Mutating a minibinder against TsaE

The target is the tRNA threonylcarbamoyladenosine biosynthesis protein TsaE from Bacteroidota.

Target sequence: MQIQEFHCPSLSELSETARQVLAYGKERTVWLFEGEMGAGKTTFIKALCGVLGVSQTVQSPTFALVNEYATQAGETVYHFDFYRIKSEIEALDLGVEEYFDSGAYCFVEWPSLIPNLWPPDALLVSIIPNPDDSRTIRVQS

Starting binder sequence: SEEEELRARYRRIREDYRERLDDSYQAYKQYLGGSEELKAMLDFLYGMLKESEKLSNAEMEAFFKEFDKRLHELYDLMDEKYREQKRQ

Co-folded model of the target and the binder:
């Protein structure tokens, strides 16, 4: 078990923090984002996608459980949000394991709602609000 | 202070819930704009969030638990209406 922490003092530092975290975790494609409601998970995923060269609008899916984006280099990035999922069966019906095996980045919000489906080498990214409203980004591999 | 930290935490939670409502409202307009039932439910939930700004910190945990439940009911209703529309 390996733990690395990054400090994000404010939104103005978000892109630089995302760049550092991406450089650290780039060998893993499945990233599991943990944090309470209000922690900033979607905001950080937007920053990661920006660093990767996604120019499309990044937002959490509404009716689908996954959105697909393309980087300027032509690579695929998948963004999952399981907040509204009713059961792991829905994720299996989506074919989530094929996405995780695809080699594309998979940024996953609310992963605890499908706890039996993660690949064993998934990266765990925790977003922790601090009392001064900065963020600690904890990355576990 | 602990009270100020807790109010900031609840403000962040409220903003995330508002963003999810905003996303739902956009989906409603794009796909389901004929449903008076959905519109009423969305209006009700926006009203709940607005009134929550007046609640004490002691009331907030119970409020967000109830709000979360109702938001999932909204999702269920939207799924139902979307499936009905597809069957026509």

All structures here are computed models, and every binding outcome is predicted from them rather than measured.

1. When Asp68Trp is introduced into the starting binder, our first working design, predicted binding is greatly weakened. Asp68, in the binder's helix 3, hydrogen bonds to the target's Tyr83, whereas the mutant cannot be placed reliably on the target at all. A bulky indole may fit poorly where a small polar group sat. We keep Asp68.

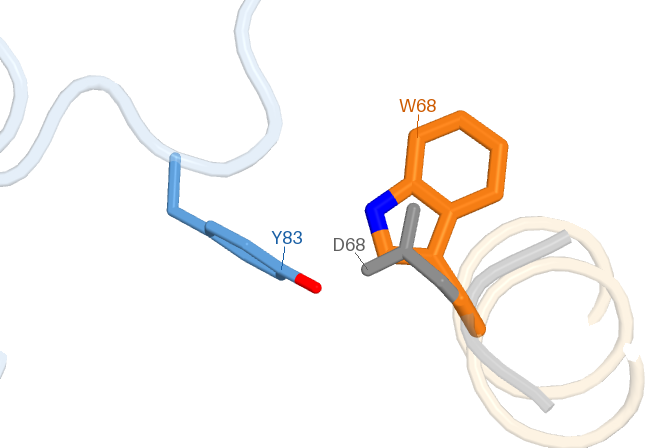
Asp68Trp beside target Tyr83, with the old side chain in gray, the new one in orange and the target in blue. The close-ups each come from a single predicted structure, whose polar contacts are dashed; the text goes by what most predictions agree on, which may be fewer bonds.

2. When introduced together, Ala27Ser and Tyr82Gln impair predicted binding. In helix 1, Ala27 rests against the target's Thr62 and Phe63, while serine only grazes Phe63. In helix 3, Tyr82 meets the same ring, while glutamine finds no lasting partner. Stripping nonpolar cover from that phenylalanine probably hurts, though we cannot divide the blame. Both mutations are dropped.

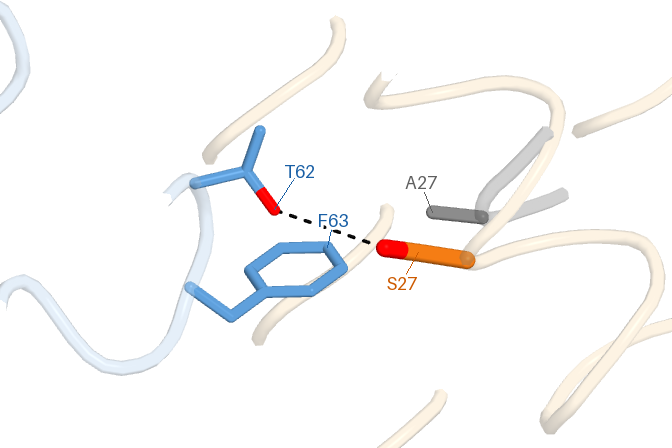
Ala27Ser with target Thr62 and Phe63.

3. With Asp23Glu, binding is expected to stay level with the working design. This helix 1 aspartate only brushes the target's Ser60 and Thr62, and the longer glutamate adds just a glancing contact with target Gln59. The salt bridge from binder Glu19 to target Lys46 disappears without evident cost, suggesting that it contributes little. Asp23 stays.

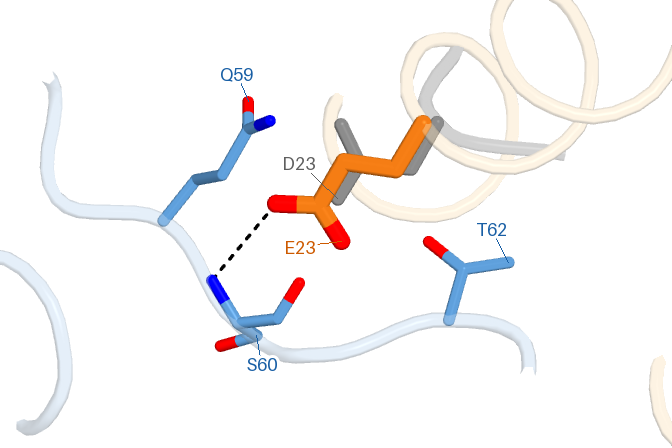
Asp23Glu with target Gln59, Ser60 and Thr62.

4. The predicted effect of Tyr75Pro on binding is strongly detrimental. Tyr75, in helix 3, lies against the target's Tyr83 and Arg84 and hydrogen bonds to Arg84 through its own backbone. Proline retains only the packing against Arg84. It also lacks the amide hydrogen that a helix relies on, so it may distort this segment. We keep Tyr75.

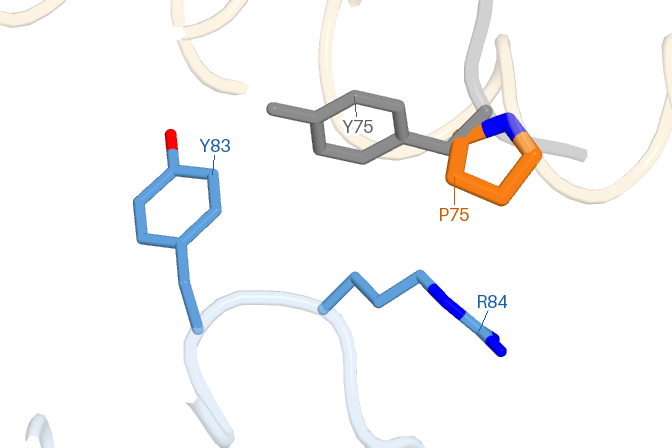
Tyr75Pro with target Tyr83 and Arg84.

5. For the mutant combining Ile13Arg and Tyr75Phe, modeled affinity appears lower than that of the working design. Arginine in helix 1 still meets the target's Met37, as isoleucine does. Phenylalanine still meets target Tyr83 and Arg84, but the backbone hydrogen bond is gone. A charge beside nonpolar methionine or a shifted ring could be responsible, and neither mutation is retained.

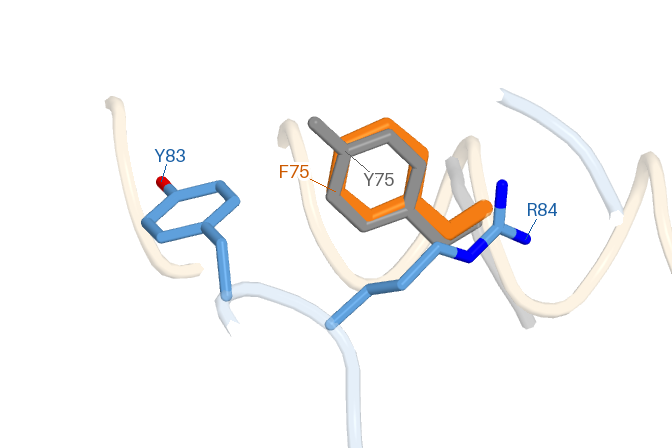
Tyr75Phe with target Tyr83 and Arg84.

6. Checked computationally, Leu32Arg with Asp68Leu looks like a major downgrade. The binder's loop residue Leu32 normally touches the target's Phe63, and Asp68 hydrogen bonds to target Tyr83. The mutant yields no trustworthy arrangement, so we have no new contacts to read. Plausibly, a charge suits the first site poorly and a hydrocarbon the second. We discard both.

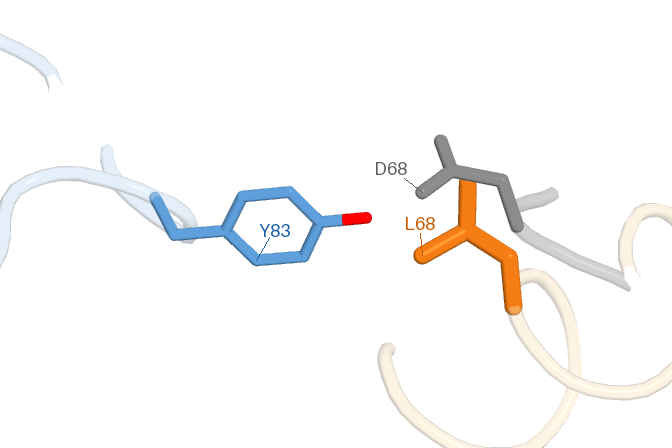
Asp68Leu with target Tyr83.

7. When Asp16Glu and Tyr31Lys enter helix 1, predicted binding is essentially unchanged. Glutamate does what aspartate did, fitting against the target's Met37 and Gly38 and hydrogen bonding to the Gly38 backbone. Lysine gives up the tyrosine's contact with target Phe63, and a few contacts elsewhere lapse. The contacts do not explain why these losses are tolerated. Neither mutation is adopted here.

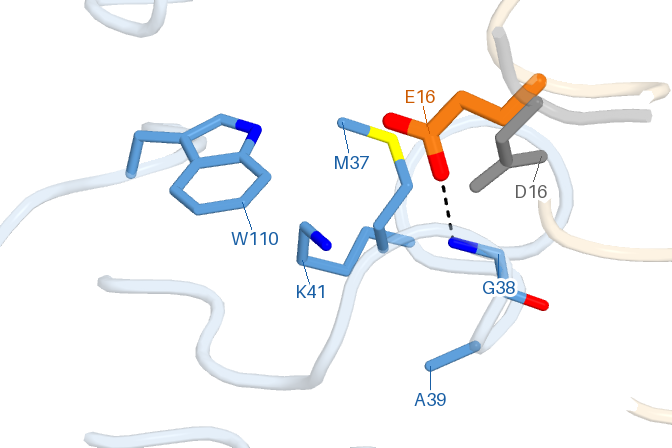
Asp16Glu with target residues including Met37, Gly38 and Ala39.

8. Introduced into this binder, Asp16Arg and Asp68Val severely impair predicted binding. Arginine trades the hydrogen bond to the target's Gly38 backbone for bonds to its Thr42 and Ser60. Valine hardly reaches target Tyr83, which also loses its packing with binder Leu71 and its backbone bond to binder His72. New contacts appear elsewhere but seemingly cannot compensate, so both aspartates remain.

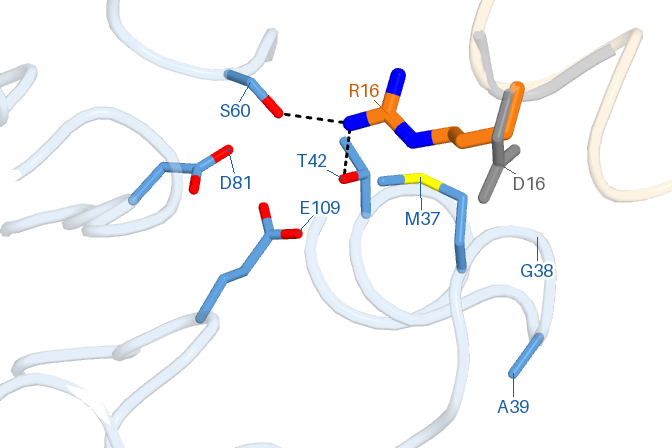
Asp16Arg with target residues including Met37, Gly38, Thr42 and Ser60.

9. Once Arg20Trp is made, binding is expected to match that of the working design. Arg20, in helix 1, forms a salt bridge with the target's Asp81 and leans on its Tyr83. Tryptophan hydrogen bonds to Asp81 instead and nestles among target Met37, Thr62, Tyr83 and Trp110. Broader packing may offset the lost charge pairing. With no net gain, we keep arginine.

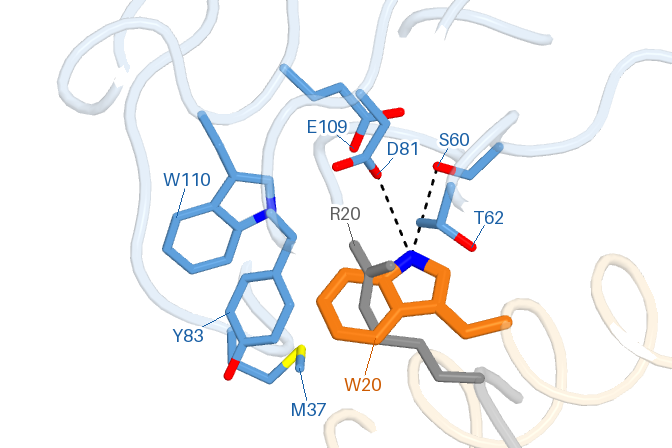
Arg20Trp with target residues including Met37, Thr62, Asp81, Tyr83 and Trp110.

10. The computed effect of Arg20Glu on binding is highly unfavorable. The salt bridge to the target's Asp81 gives way to two neighboring negative charges, which probably repel. Compare this with tryptophan: the position appears to tolerate losing its positive charge when the replacement can still donate a hydrogen bond to that aspartate. The mutation is dropped.

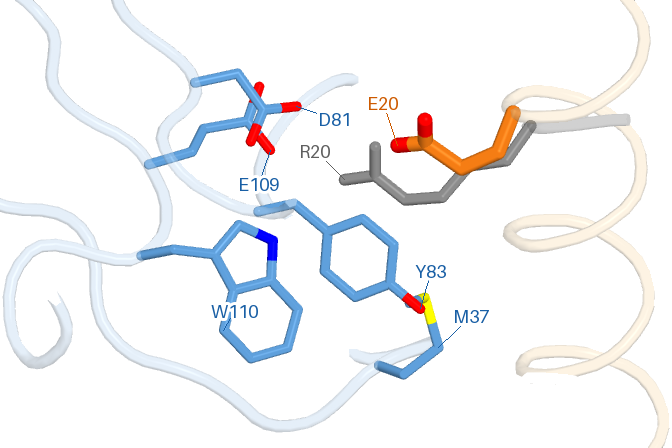
Arg20Glu with target residues including Asp81, Tyr83 and Glu109.

11. With Tyr17Met and Leu32Trp, predicted affinity seems lower than the working design's. Both positions keep their partners, methionine in helix 1 against the target's Met37 and tryptophan against its Phe63. Elsewhere, binder Arg20 and Asp23 gain hydrogen bonds while binder Glu19, Ala27 and Tyr31 lose contacts. This mixed picture offers no clear cause, and we take neither mutation.

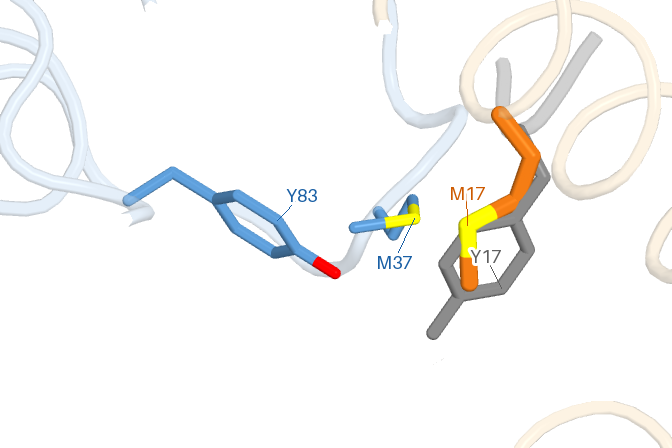
Tyr17Met with target Met37 and Tyr83.

12. Modeled on its own, Tyr17His looks like a downgrade. Tyrosine sits against the target's Met37, whereas the smaller, more polar histidine only skims Met37 and Tyr83. Binder Arg12 gains a salt bridge to target Glu36, but the lost packing on methionine apparently matters more. Tyr17 stays.

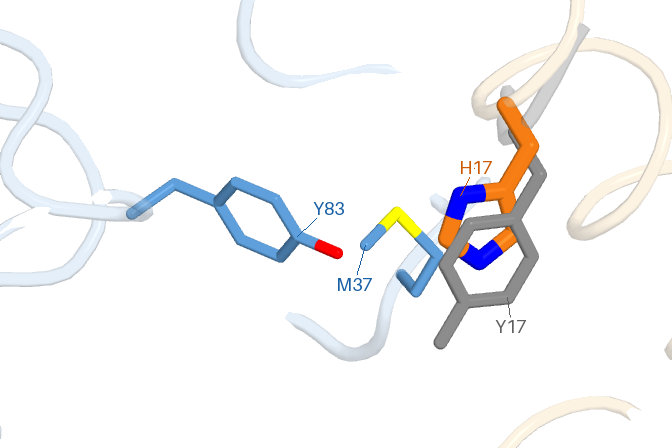
Tyr17His with target Met37 and Tyr83.

13. When Asp79Tyr is introduced into the working design, predicted binding is improved. This helix 3 aspartate forms a salt bridge with the target's Arg84, while tyrosine lies against both Arg84 and Phe63. Binder Asp23 also settles against target Gln59 and Ser60, hydrogen bonding to the latter's backbone. Covering the phenylalanine may be worth more than the charge pair. We carry Tyr79 forward.

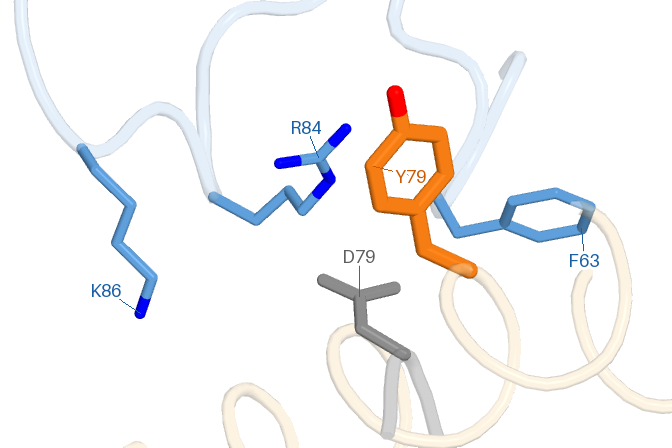
Asp79Tyr with target Phe63, Arg84 and Lys86.

14. Added to this updated binder, Asp68Glu and Tyr75Phe impair predicted binding. Glutamate still touches the target's Tyr83 but loses the hydrogen bond, perhaps because it is too long. Phenylalanine keeps target Thr62, Tyr83 and Arg84 but misses Phe63, which Tyr75 now reaches. Even conservative mutations can disturb a close fit, and we leave both behind.

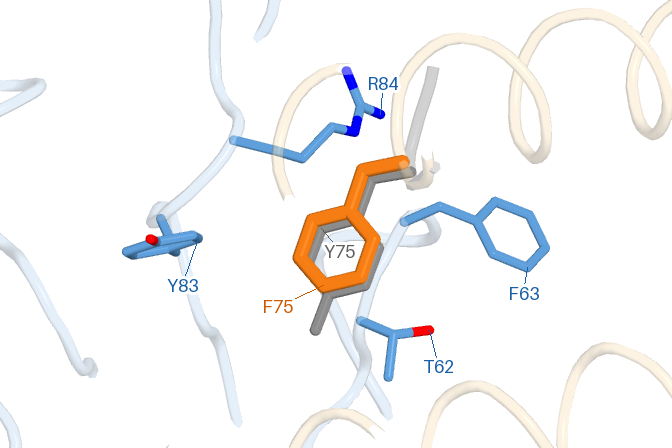
Tyr75Phe with target Thr62, Phe63, Tyr83 and Arg84.

15. With Arg9His, binding is expected to decrease relative to the working design. Arg9, in helix 1, makes a salt bridge with the target's Glu36. Histidine is shorter and mostly uncharged, and it scarcely contacts that glutamate, so reach and charge probably both count here. We keep Arg9.

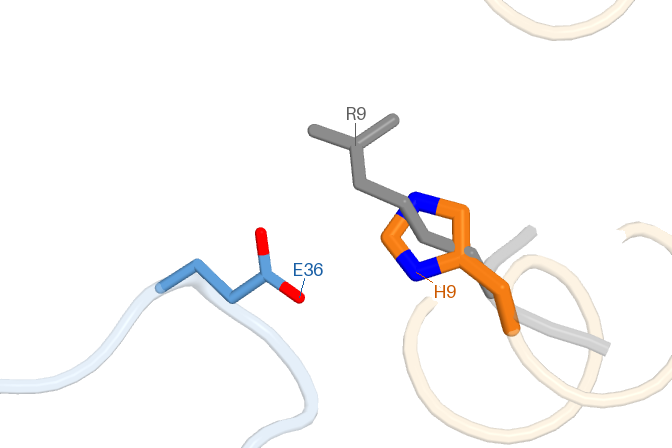
Arg9His with target Glu36.

16. The predicted effect of Asp68Val alone is detrimental to binding. Aspartate both touches and hydrogen bonds to the target's Tyr83, while valine makes only faint contact, and binder Tyr75 slips off that ring too. A new bond to the same tyrosine from binder Tyr17 seems an inadequate substitute. Asp68 is retained.

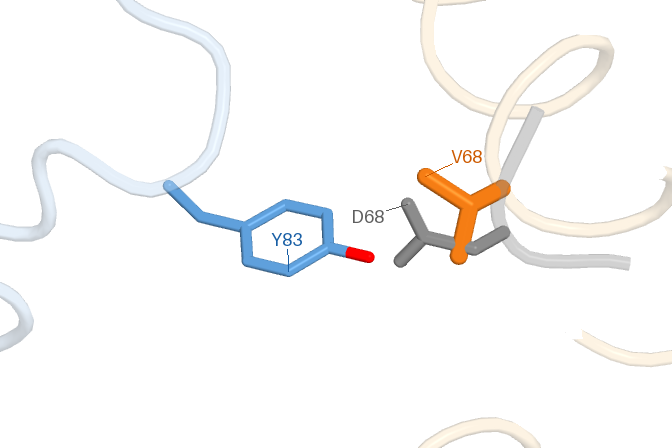
Asp68Val with target Tyr83.

17. For the mutant carrying Glu5Asp and Tyr31Lys, modeled affinity appears higher than the working design's. Early in helix 1, aspartate gives up a marginal contact with the target's Pro131. Tyr31 has no stable partner in the working design, whereas lysine lies against target Phe63, possibly through its hydrocarbon stem or a cation–π attraction. Lysine made no such contact in mutant 7, so context seems to matter. We cannot credit either mutation alone, and both go forward.

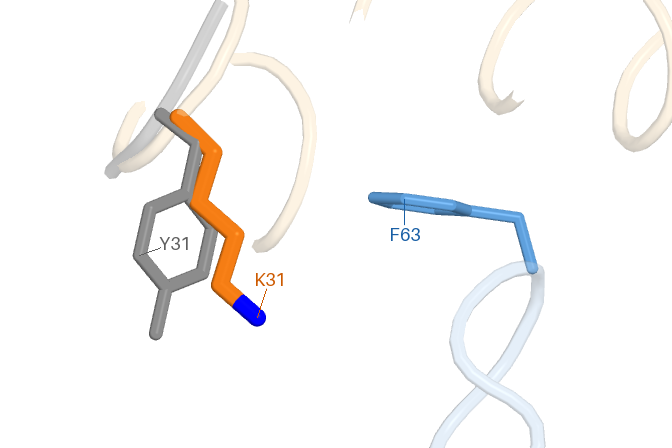
Tyr31Lys with target Phe63.

18. Checked computationally, Arg20Tyr with Tyr79Val looks like an upgrade. Tyr20 replaces the salt bridge with hydrogen bonds to the target's Asp81 and Trp110, and fits among its Met37, Ser60, Asp81 and Tyr83. A ring tipped with a hydroxyl plausibly suits this partly polar pocket. Val79 releases target Arg84 but holds Phe63, against which binder Ala27 now also rests. The two contributions are not separated, and we adopt both.

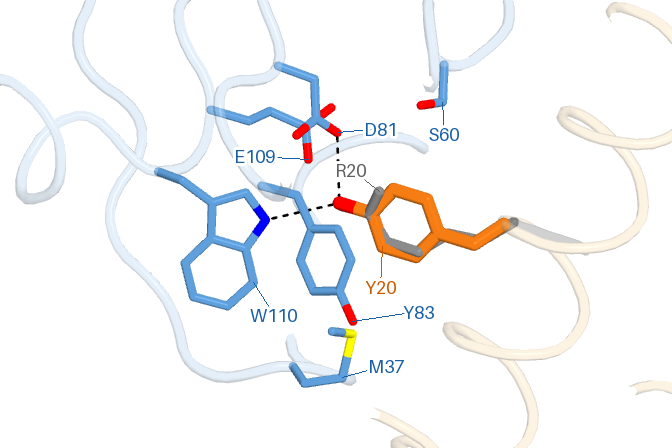
Arg20Tyr with target residues including Met37, Ser60, Asp81, Tyr83 and Trp110.

19. When Asp5Glu and His72Phe are introduced, predicted binding is weakened. Either acid at position 5 only brushes the target's Pro131. In helix 3, phenylalanine preserves the packing against target Tyr83 and Arg84 but cannot make histidine's hydrogen bonds to the Tyr83 backbone and side chain. That loss is the likelier cause, though it is not tested alone. Neither mutation is kept.

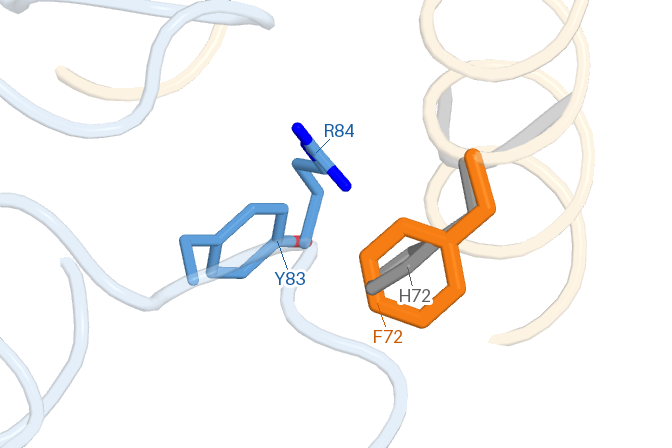
His72Phe with target Tyr83 and Arg84.

The best design overall is mutant 18, which differs from the start by Glu5Asp, Arg20Tyr, Tyr31Lys and Asp79Val. It is predicted to bind far better than the starting binder, and its interface is modeled with confidence.

Final sequence: SEEEDLRARYRRIREDYREYLDDSYQAYKQKLGGSEELKAMLDFLYGMLKESEKLSNAEMEAFFKEFDKRLHELYDLMVEKYREQKRQ

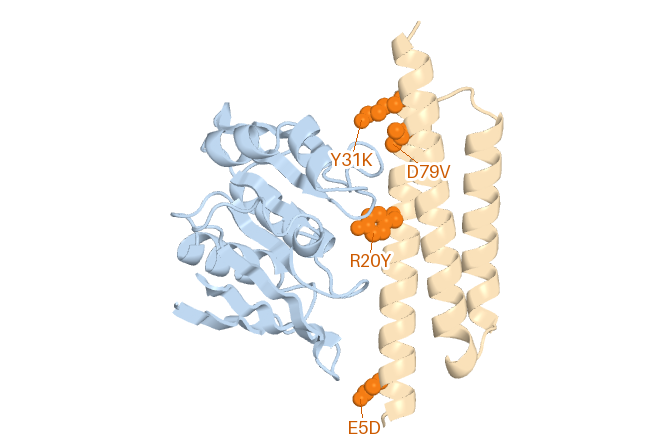
The final complex, with the target in pale blue, the binder in pale orange and the side chains that differ from the start as orange spheres.

Along the binder's helix 1, the predictions favor a long positive side chain at position 9 for target Glu36, and isoleucine at 13 and tyrosine at 17 against target Met37. They favor an acid at 16 for the target's Gly38 backbone. Position 20 does best with a large hydrogen bond donor facing target Asp81, which is tyrosine in the best design.

Around the target's Phe63, they favor nonpolar cover, supplied by binder Ala27, Leu32, Tyr75, Met78, Val79 and Tyr82, with Lys31 alongside. Around the target's Tyr83 and Arg84, they favor hydrogen bonds from binder Asp68 and His72, backed by packing from Leu71 and Tyr75.

The predictions argue against an acid at binder position 20, histidine at 9 or 17, proline at 75 and hydrophobic replacements at 68. Less directly, since the evidence comes from paired mutations, they discourage phenylalanine at 72 or 75 and polar swaps such as serine at 27 and glutamine at 82.